# Mutations at the interface of a nanobody and SdhE

The target is SdhE, an FAD assembly factor from a Rhodospirillaceae bacterium. The site spans helices and adjoining loops, with acidic, basic and hydrophobic side chains close together.

Target sequence: MPAPLDIRRRQVRFRCWHRGTREMDLLLGRFADEHLVDLTEEGLGQLEALLEAPDPQLYAWYSGREPVPATYDTFVMRLFKNFRFTPPQP

Starting nanobody (VHH, 116 residues): EVQLQASGGGLVQAGGSLRLSCAASRSISSLLLMGWYRQAPGKQRELVASILSDGLTNYPDSVKGRFAISRDNAENTVYLQMNSLKPEDTAVYYCNTIDRDGRRFWGQGTQVTVSS

The two are predicted to dock like this:
Amino acid sequence: MPAPLDIRRRQVRFRCWHRGTREMDLLLGRFADEHLVDLTEEGLGQLEALLEAPDPQLYAWYSGREPVPATYDTFVMRLFKNFRFTPPQP
Amino acid sequence: EVQLQASGGGLVQAGGSLRLSCAASRSISSLLLMGWYRQAPGKQRELVASILSDGLTNYPDSVKGRFAISRDNAENTVYLQMNSLKPEDTAVYYCNTIDRDGRRFWGQGTQVTVSS
């Protein structure tokens, strides 16, 4: 059975903040902090699916270096691509 | 800066309808997202409808099929049509926008009360 929606949201937020690099933690974590309130059950599922992609691929889609495949061109992706993020300085 | 003015709330019997309006101080075609959110006393604010600049809409299951968001670019206004209202829909309703720079702006709330 799928987890209750609040539990899923907390799990997704945790996944966003724990990507394993400072830059991706901040990009995805800040995105989640700003936009989880904007996601329906379907949108949360779209974000869960997006997080299964490798982080270099996610960043390539986010930055526009690579086109977004149709399967990921969702409500969540449109929010993500418009999310303003300044990478931290080394 | 975007100023938002929500209106159209009120008291309605269960099964009834209301239409909320959210007028923006700036062209809504220049905004990324317009949305309606609600908050009942003691509860967290929740999304009830959103519309992206390209017209894509989203609804949670709790209102899907009953609520419809639409926009009128000529009037700089977003509407929420609420049908088949239930006492559980009683809340303060807020409109909200995100501009293309990622900045979020909230309107003042409008009270919706659904009596049985």

Numbering is sequential along each chain, not by an antibody scheme. All structures and binding effects here are computed, not measured in a laboratory.

Initially, binder L33, L52, L56 and N58 surround target F75. Binder D54 forms a salt bridge with target R78, D101 with target R84, and R104 with target E34 and D38. Each design modifies the incumbent, the best sequence so far.

## CDR2 and CDR1 beside target F75

After N to Q at position 58 in CDR2, the binder is predicted to bind tighter. N58 lies against target T40 and F75; Q58 keeps both contacts and hydrogen-bonds to T40, probably because the extra methylene brings its amide within reach. Binder K64 also gains a salt bridge with target E42, while binder L33 shifts from target F75 to D38. This design becomes the incumbent.

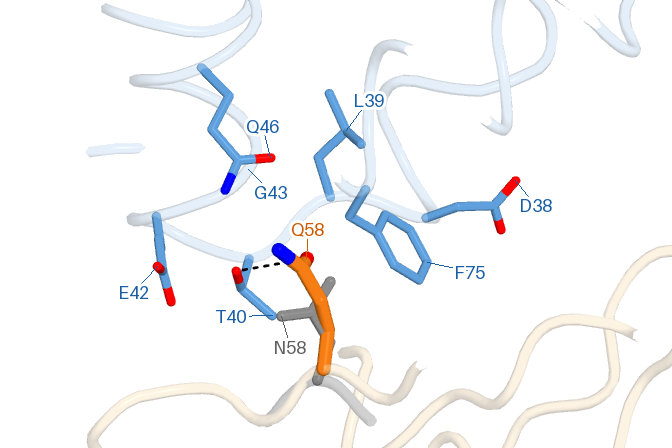
N to Q at position 58 near target D38, T40, E42 and F75, with the old side chain gray, the new one orange and target residues blue. Each close-up shows one of several predicted models, with close polar atoms joined by dashes; only those that persist from model to model count as bonds in the text.

Versus the incumbent, Y in place of L at position 33 in CDR1 is predicted to bind about equally well. The tyrosine meets target F75 where the leucine meets D38, and binder Q58 loses its packing against target T40. The changes appear to cancel, and L33 stays.

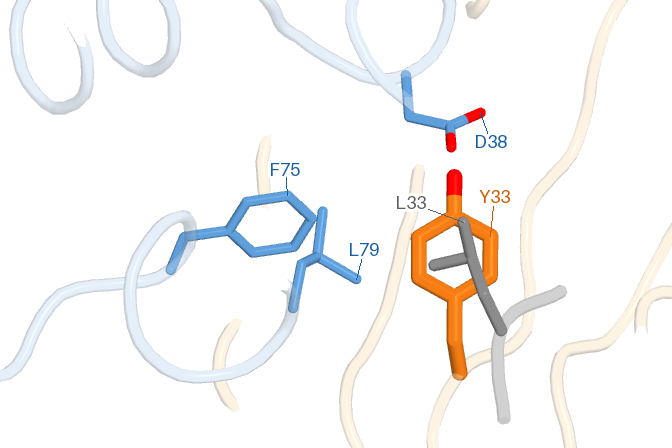
L to Y at position 33, with target D38, F75 and L79.

## Charged side chains of CDR3 and CDR2

Mutating R to K at position 100 in CDR3 gives essentially no change in predicted affinity. Both residues make a backbone hydrogen bond to target R84, which does not depend on the particular basic side chain. The incumbent keeps R100.

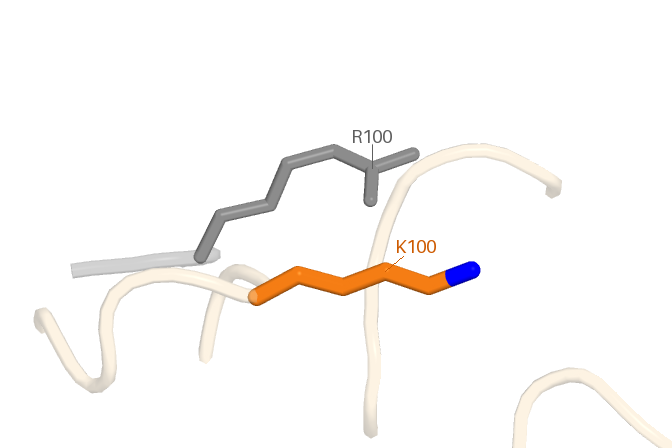
R to K at position 100, with no target residue near enough to be drawn.

After R to T at position 104 in CDR3, the binder is predicted to bind much more loosely. R104 bridges to target E34 and D38 and hydrogen-bonds to the E34 backbone, whereas the short, neutral threonine only grazes E34. This acidic patch seems to need a long, positive partner, and R104 is retained.

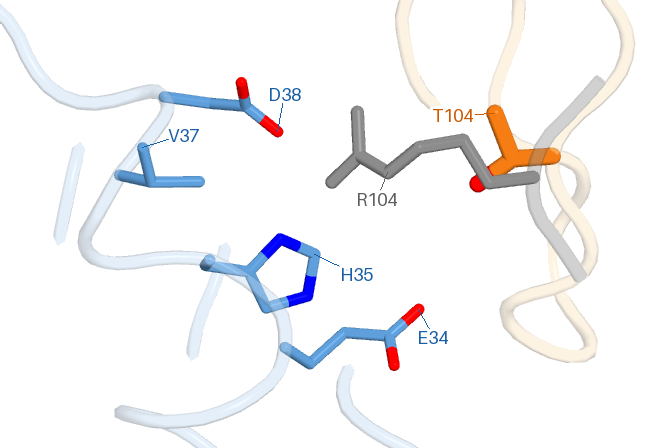
R to T at position 104, with target E34, H35, V37 and D38.

Against the incumbent, D to L at position 54 in CDR2 is expected to bind worse. Leucine still touches target R78 but cannot replace the aspartate's salt bridge. Charge pairing appears more valuable here than nonpolar contact, so D54 stays.

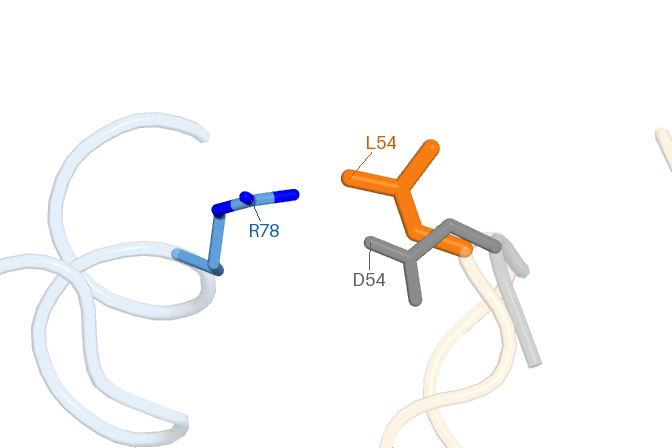
D to L at position 54, with target R78.

## CDR2 along target T40, F75 and R78

Combining Q to I at position 58 with Y to T at position 59 gives a loss in predicted affinity. I58 keeps contact with target T40 and F75 but has no amide to hydrogen-bond to T40. Position 59 only skims T40 either way. The missing bond is a plausible cause, although the mutations are not separated, and neither is kept.

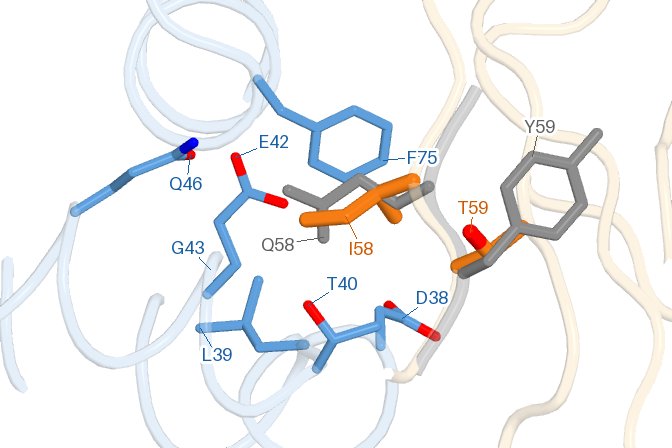
Q to I at position 58 and Y to T at position 59, with target D38, T40, E42 and F75.

After L to Y at position 56 and G to V at position 102, the binder is expected to bind tighter. Y56 extends the leucine's contacts with target F75 and R78 to T74. In CDR3, G102 scarcely reaches target E34, whereas V102 rests against E34 and F83. Binder L33 regains target F75, though R104 loses its salt bridge to target E34. Added packing may explain the gain, but neither mutation can be credited alone. Both enter the new incumbent.

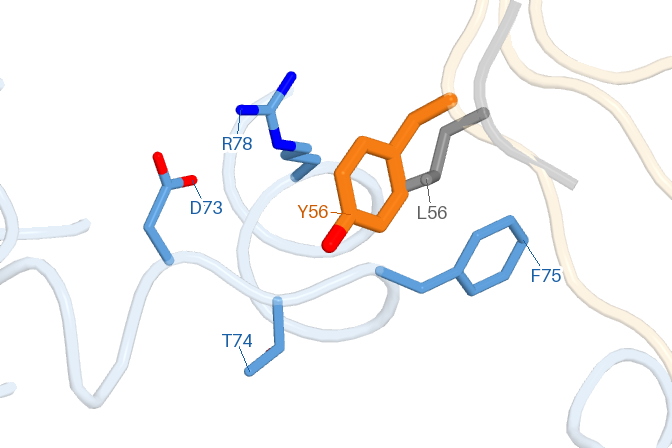
L to Y at position 56, with target D73, T74, F75 and R78.

Relative to this incumbent, S to V at position 50 in CDR2 is predicted to bind worse. Valine turns a marginal contact with target F75 into a full one, and binder R104 recovers its bridge to target E34. However, binder L32, L33 and Y56 lose target L79, F75 and T74, respectively. The added bulk seems to displace its neighbors, and S50 stays.

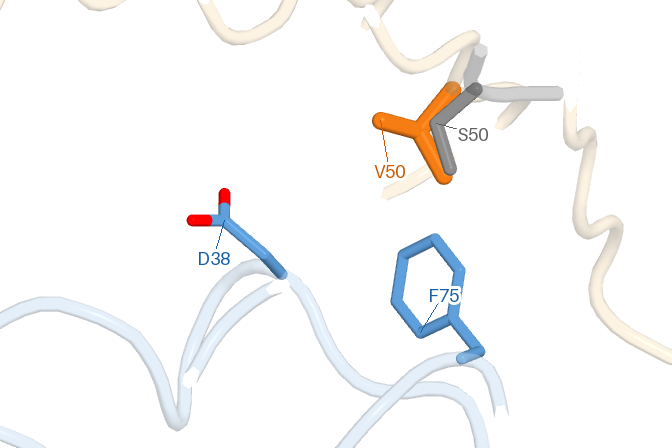
S to V at position 50, with target D38 and F75.

The variant with S to Y at position 50 shows a large loss in predicted affinity. Its complex cannot be modelled reliably, so no contacts explain the result. The ring may not fit where serine sits beside target F75, and the incumbent stands.

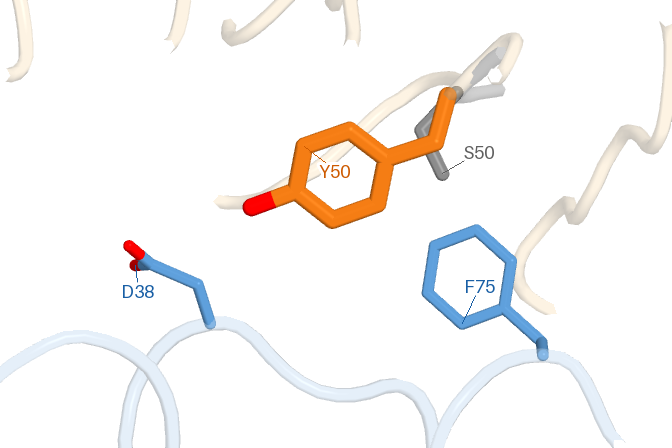
S to Y at position 50, with target D38 and F75.

## CDR3 and CDR2 across the site

After R to Y at position 100, the binder is predicted to bind tighter. In the incumbent, R100 lies against target R84, bringing like charges together. Tyrosine keeps that contact and also reaches target N82, so relief of repulsion and broader packing may both contribute. This design becomes the incumbent.

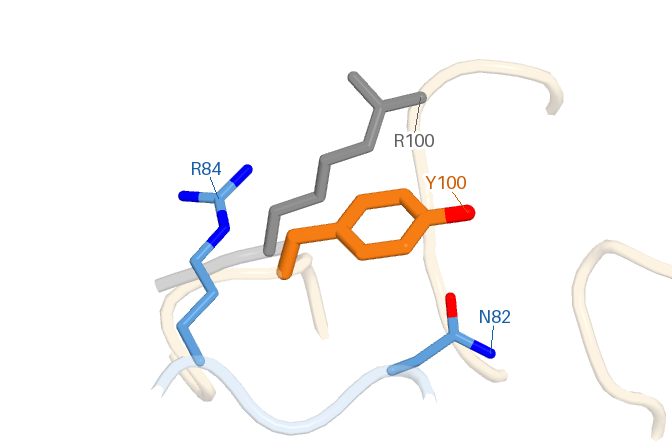
R to Y at position 100, with target N82 and R84.

Versus the incumbent, Y to E at position 56 is expected to bind far worse. Glutamate forms a salt bridge with target R78 and still touches F75, but gives up T74. Binder Q58 and P60 also lose interactions with target T40. The new charge pair apparently cannot replace the ring's broad surface, and Y56 stays.

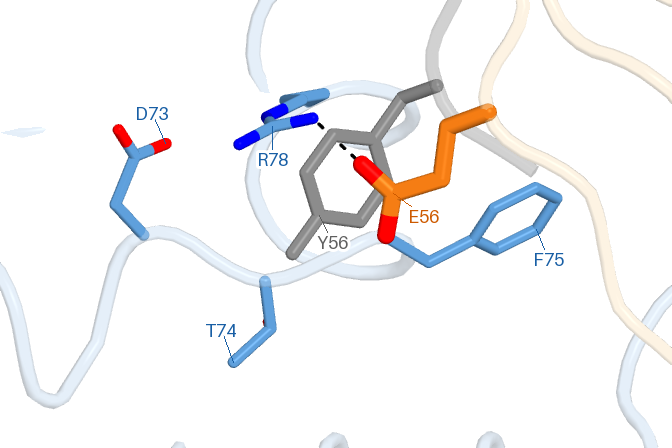
Y to E at position 56, with target D73, T74, F75 and R78.

Mutating S to W at position 50 gives a large drop in computed affinity. Tryptophan reaches well beyond the serine to contact target D38 and F75, but binder L33 loses those same residues and V102 loses target H35. Crowding is again the likely reason, and the mutation is dropped.

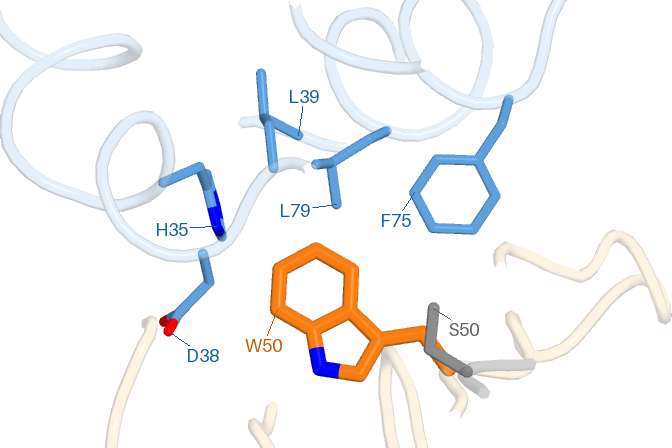
S to W at position 50, with target H35, D38, F75 and L79.

After I to F at position 98 in CDR3, the binder is expected to bind more loosely. I98 only brushes target D38, while F98 meets E34 and H35. Binder V102 loses H35, suggesting that the ring competes for surface already covered. I98 is retained.

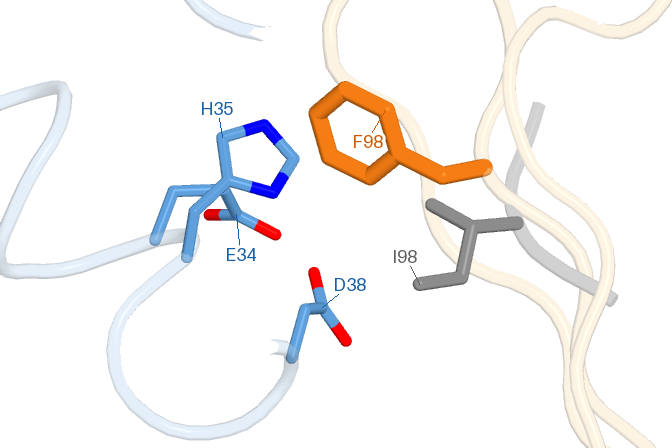
I to F at position 98, with target E34, H35 and D38.

Compared with the incumbent, Y to S at position 59 is predicted to bind about as well. Tyrosine lightly touches target T40 and E42, and serine only T40, so the ring seems to add little. This points toward position 58 as the cause of the earlier paired loss, without proving it. Y59 stays.

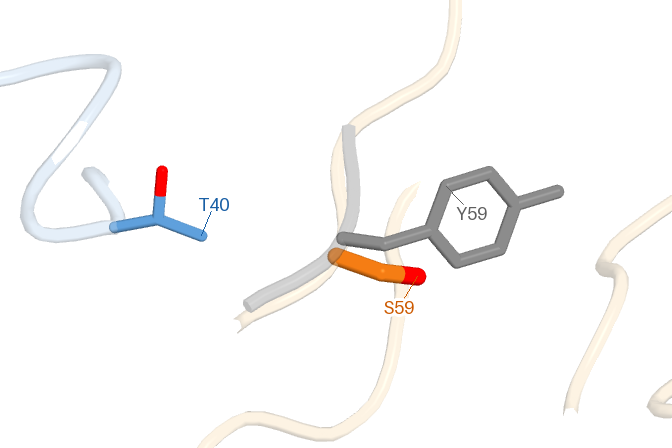
Y to S at position 59, with target T40.

## Side chains facing target residues 74 to 84

Pairing L to I at position 52 with Y to Q at position 56 gives a large loss in predicted affinity. L52 spans target F75, R78 and L79, but I52 keeps only F75. Q56 retains target F75 and R78 and hydrogen-bonds to the F75 backbone, yet loses T74. Reduced packing at either position could be responsible, and neither mutation is kept.

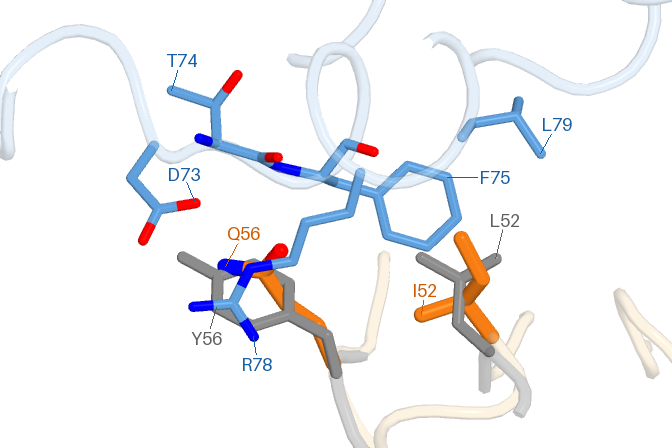
L to I at position 52 and Y to Q at position 56, with target T74, F75, R78 and L79.

After L to W at position 52, the binder is predicted to bind far more loosely. No dependable bound arrangement emerges, so contacts cannot explain the loss. Tryptophan may be too large for the leucine's place among target F75, R78 and L79. L52 stays.

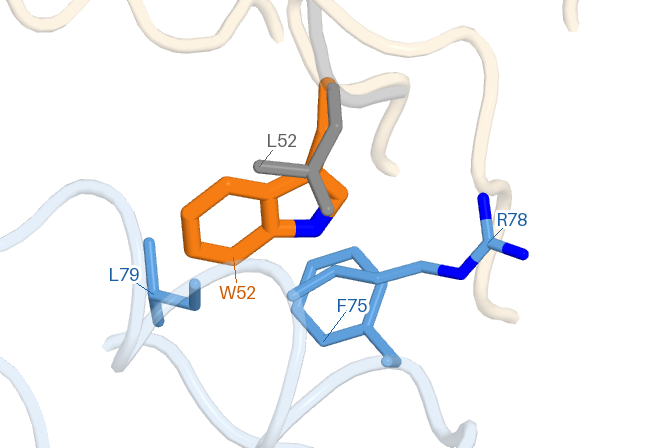
L to W at position 52, overlaid on the earlier design's pose, with target F75, R78 and L79.

Against the incumbent, L to V at position 52 with T to L at position 57 is expected to bind far worse. The shorter valine holds target F75 and R78 but misses L79. T57 is at the edge of target F75, and L57 makes no consistent contact. Lost reach at position 52 is plausible but not isolated, and both mutations are dropped.

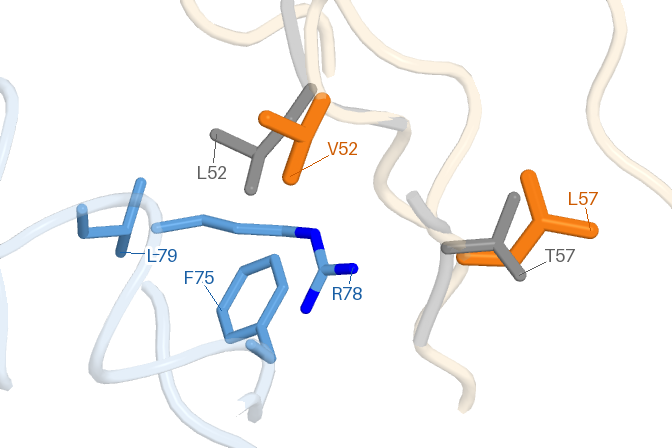
L to V at position 52 and T to L at position 57, with target F75, R78 and L79.

Mutating Y to F at position 56 leaves predicted affinity about unchanged. Both rings cover target T74, F75 and R78, suggesting that the hydroxyl is dispensable. The incumbent keeps Y56.

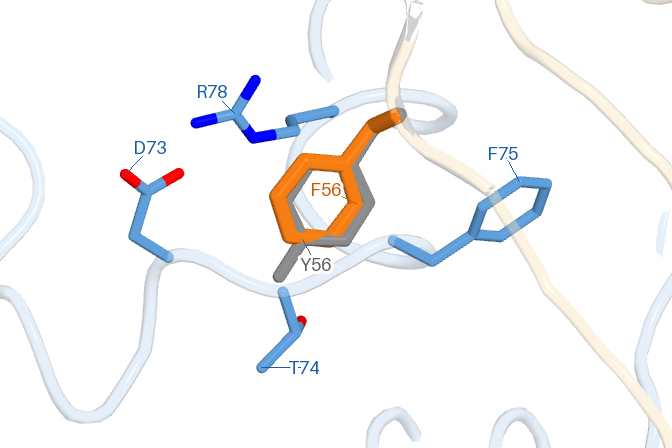
Y to F at position 56, with target D73, T74, F75 and R78.

After Y to G at position 100, the binder is expected to bind much more loosely. Contacts with target N82 and R84 vanish, and binder L32, L33 and V102 each lose a target partner. Glycine is as neutral as tyrosine, so tyrosine's advantage probably involves packing and not just charge removal. Y100 stays.

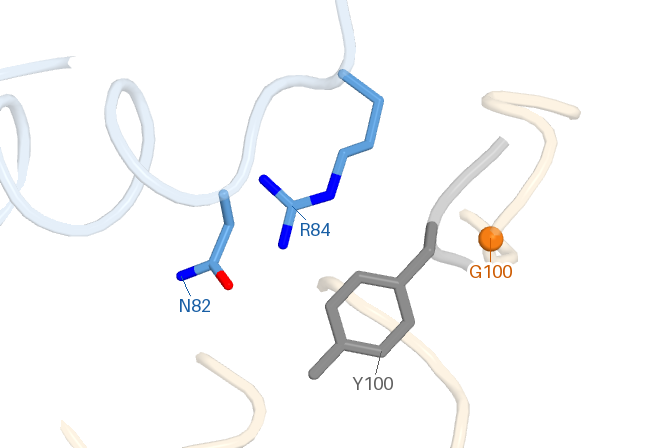
Y to G at position 100, with target N82 and R84.

## The complete interface

The best design carries N to Q at position 58, L to Y at position 56, G to V at position 102 and R to Y at position 100. It is predicted to bind far better than the starting nanobody, with a confidently modelled interface.

Final sequence: EVQLQASGGGLVQAGGSLRLSCAASRSISSLLLMGWYRQAPGKQRELVASILSDGYTQYPDSVKGRFAISRDNAENTVYLQMNSLKPEDTAVYYCNTIDYDVRRFWGQGTQVTVSS

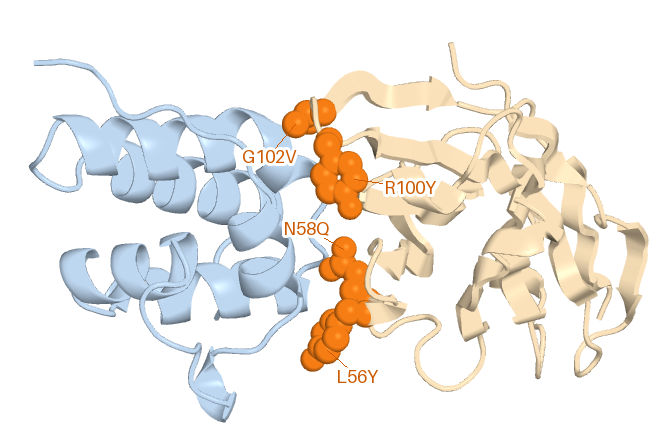
The final complex, with the target pale blue, the binder pale orange and side chains that differ from the start as orange spheres.

The predictions favor a close nonpolar fit around target F75, with leucine at binder position 52 reaching target L79 and an aromatic ring, Y or F, at position 56. Binder L32 and L33 complete this patch. Around it, they favor glutamine at position 58 to hydrogen-bond with target T40, aspartate at 54 opposite target R78, arginine at 104 opposite target D38 and E34, and tyrosine at 100 against target N82 and R84. Binder V102 covers target E34 and H35, and K64 and D101 pair with target E42 and R84, though these three are not tested individually.

The predictions argue against enlarging binder S50 or I98, placing tryptophan at 52, exchanging the ring at 56 for an acid, or stripping the side chain from 100. Replacing D54 with leucine or R104 with threonine is also disfavored. On this surface, a new contact tends not to help when it costs neighboring residues theirs.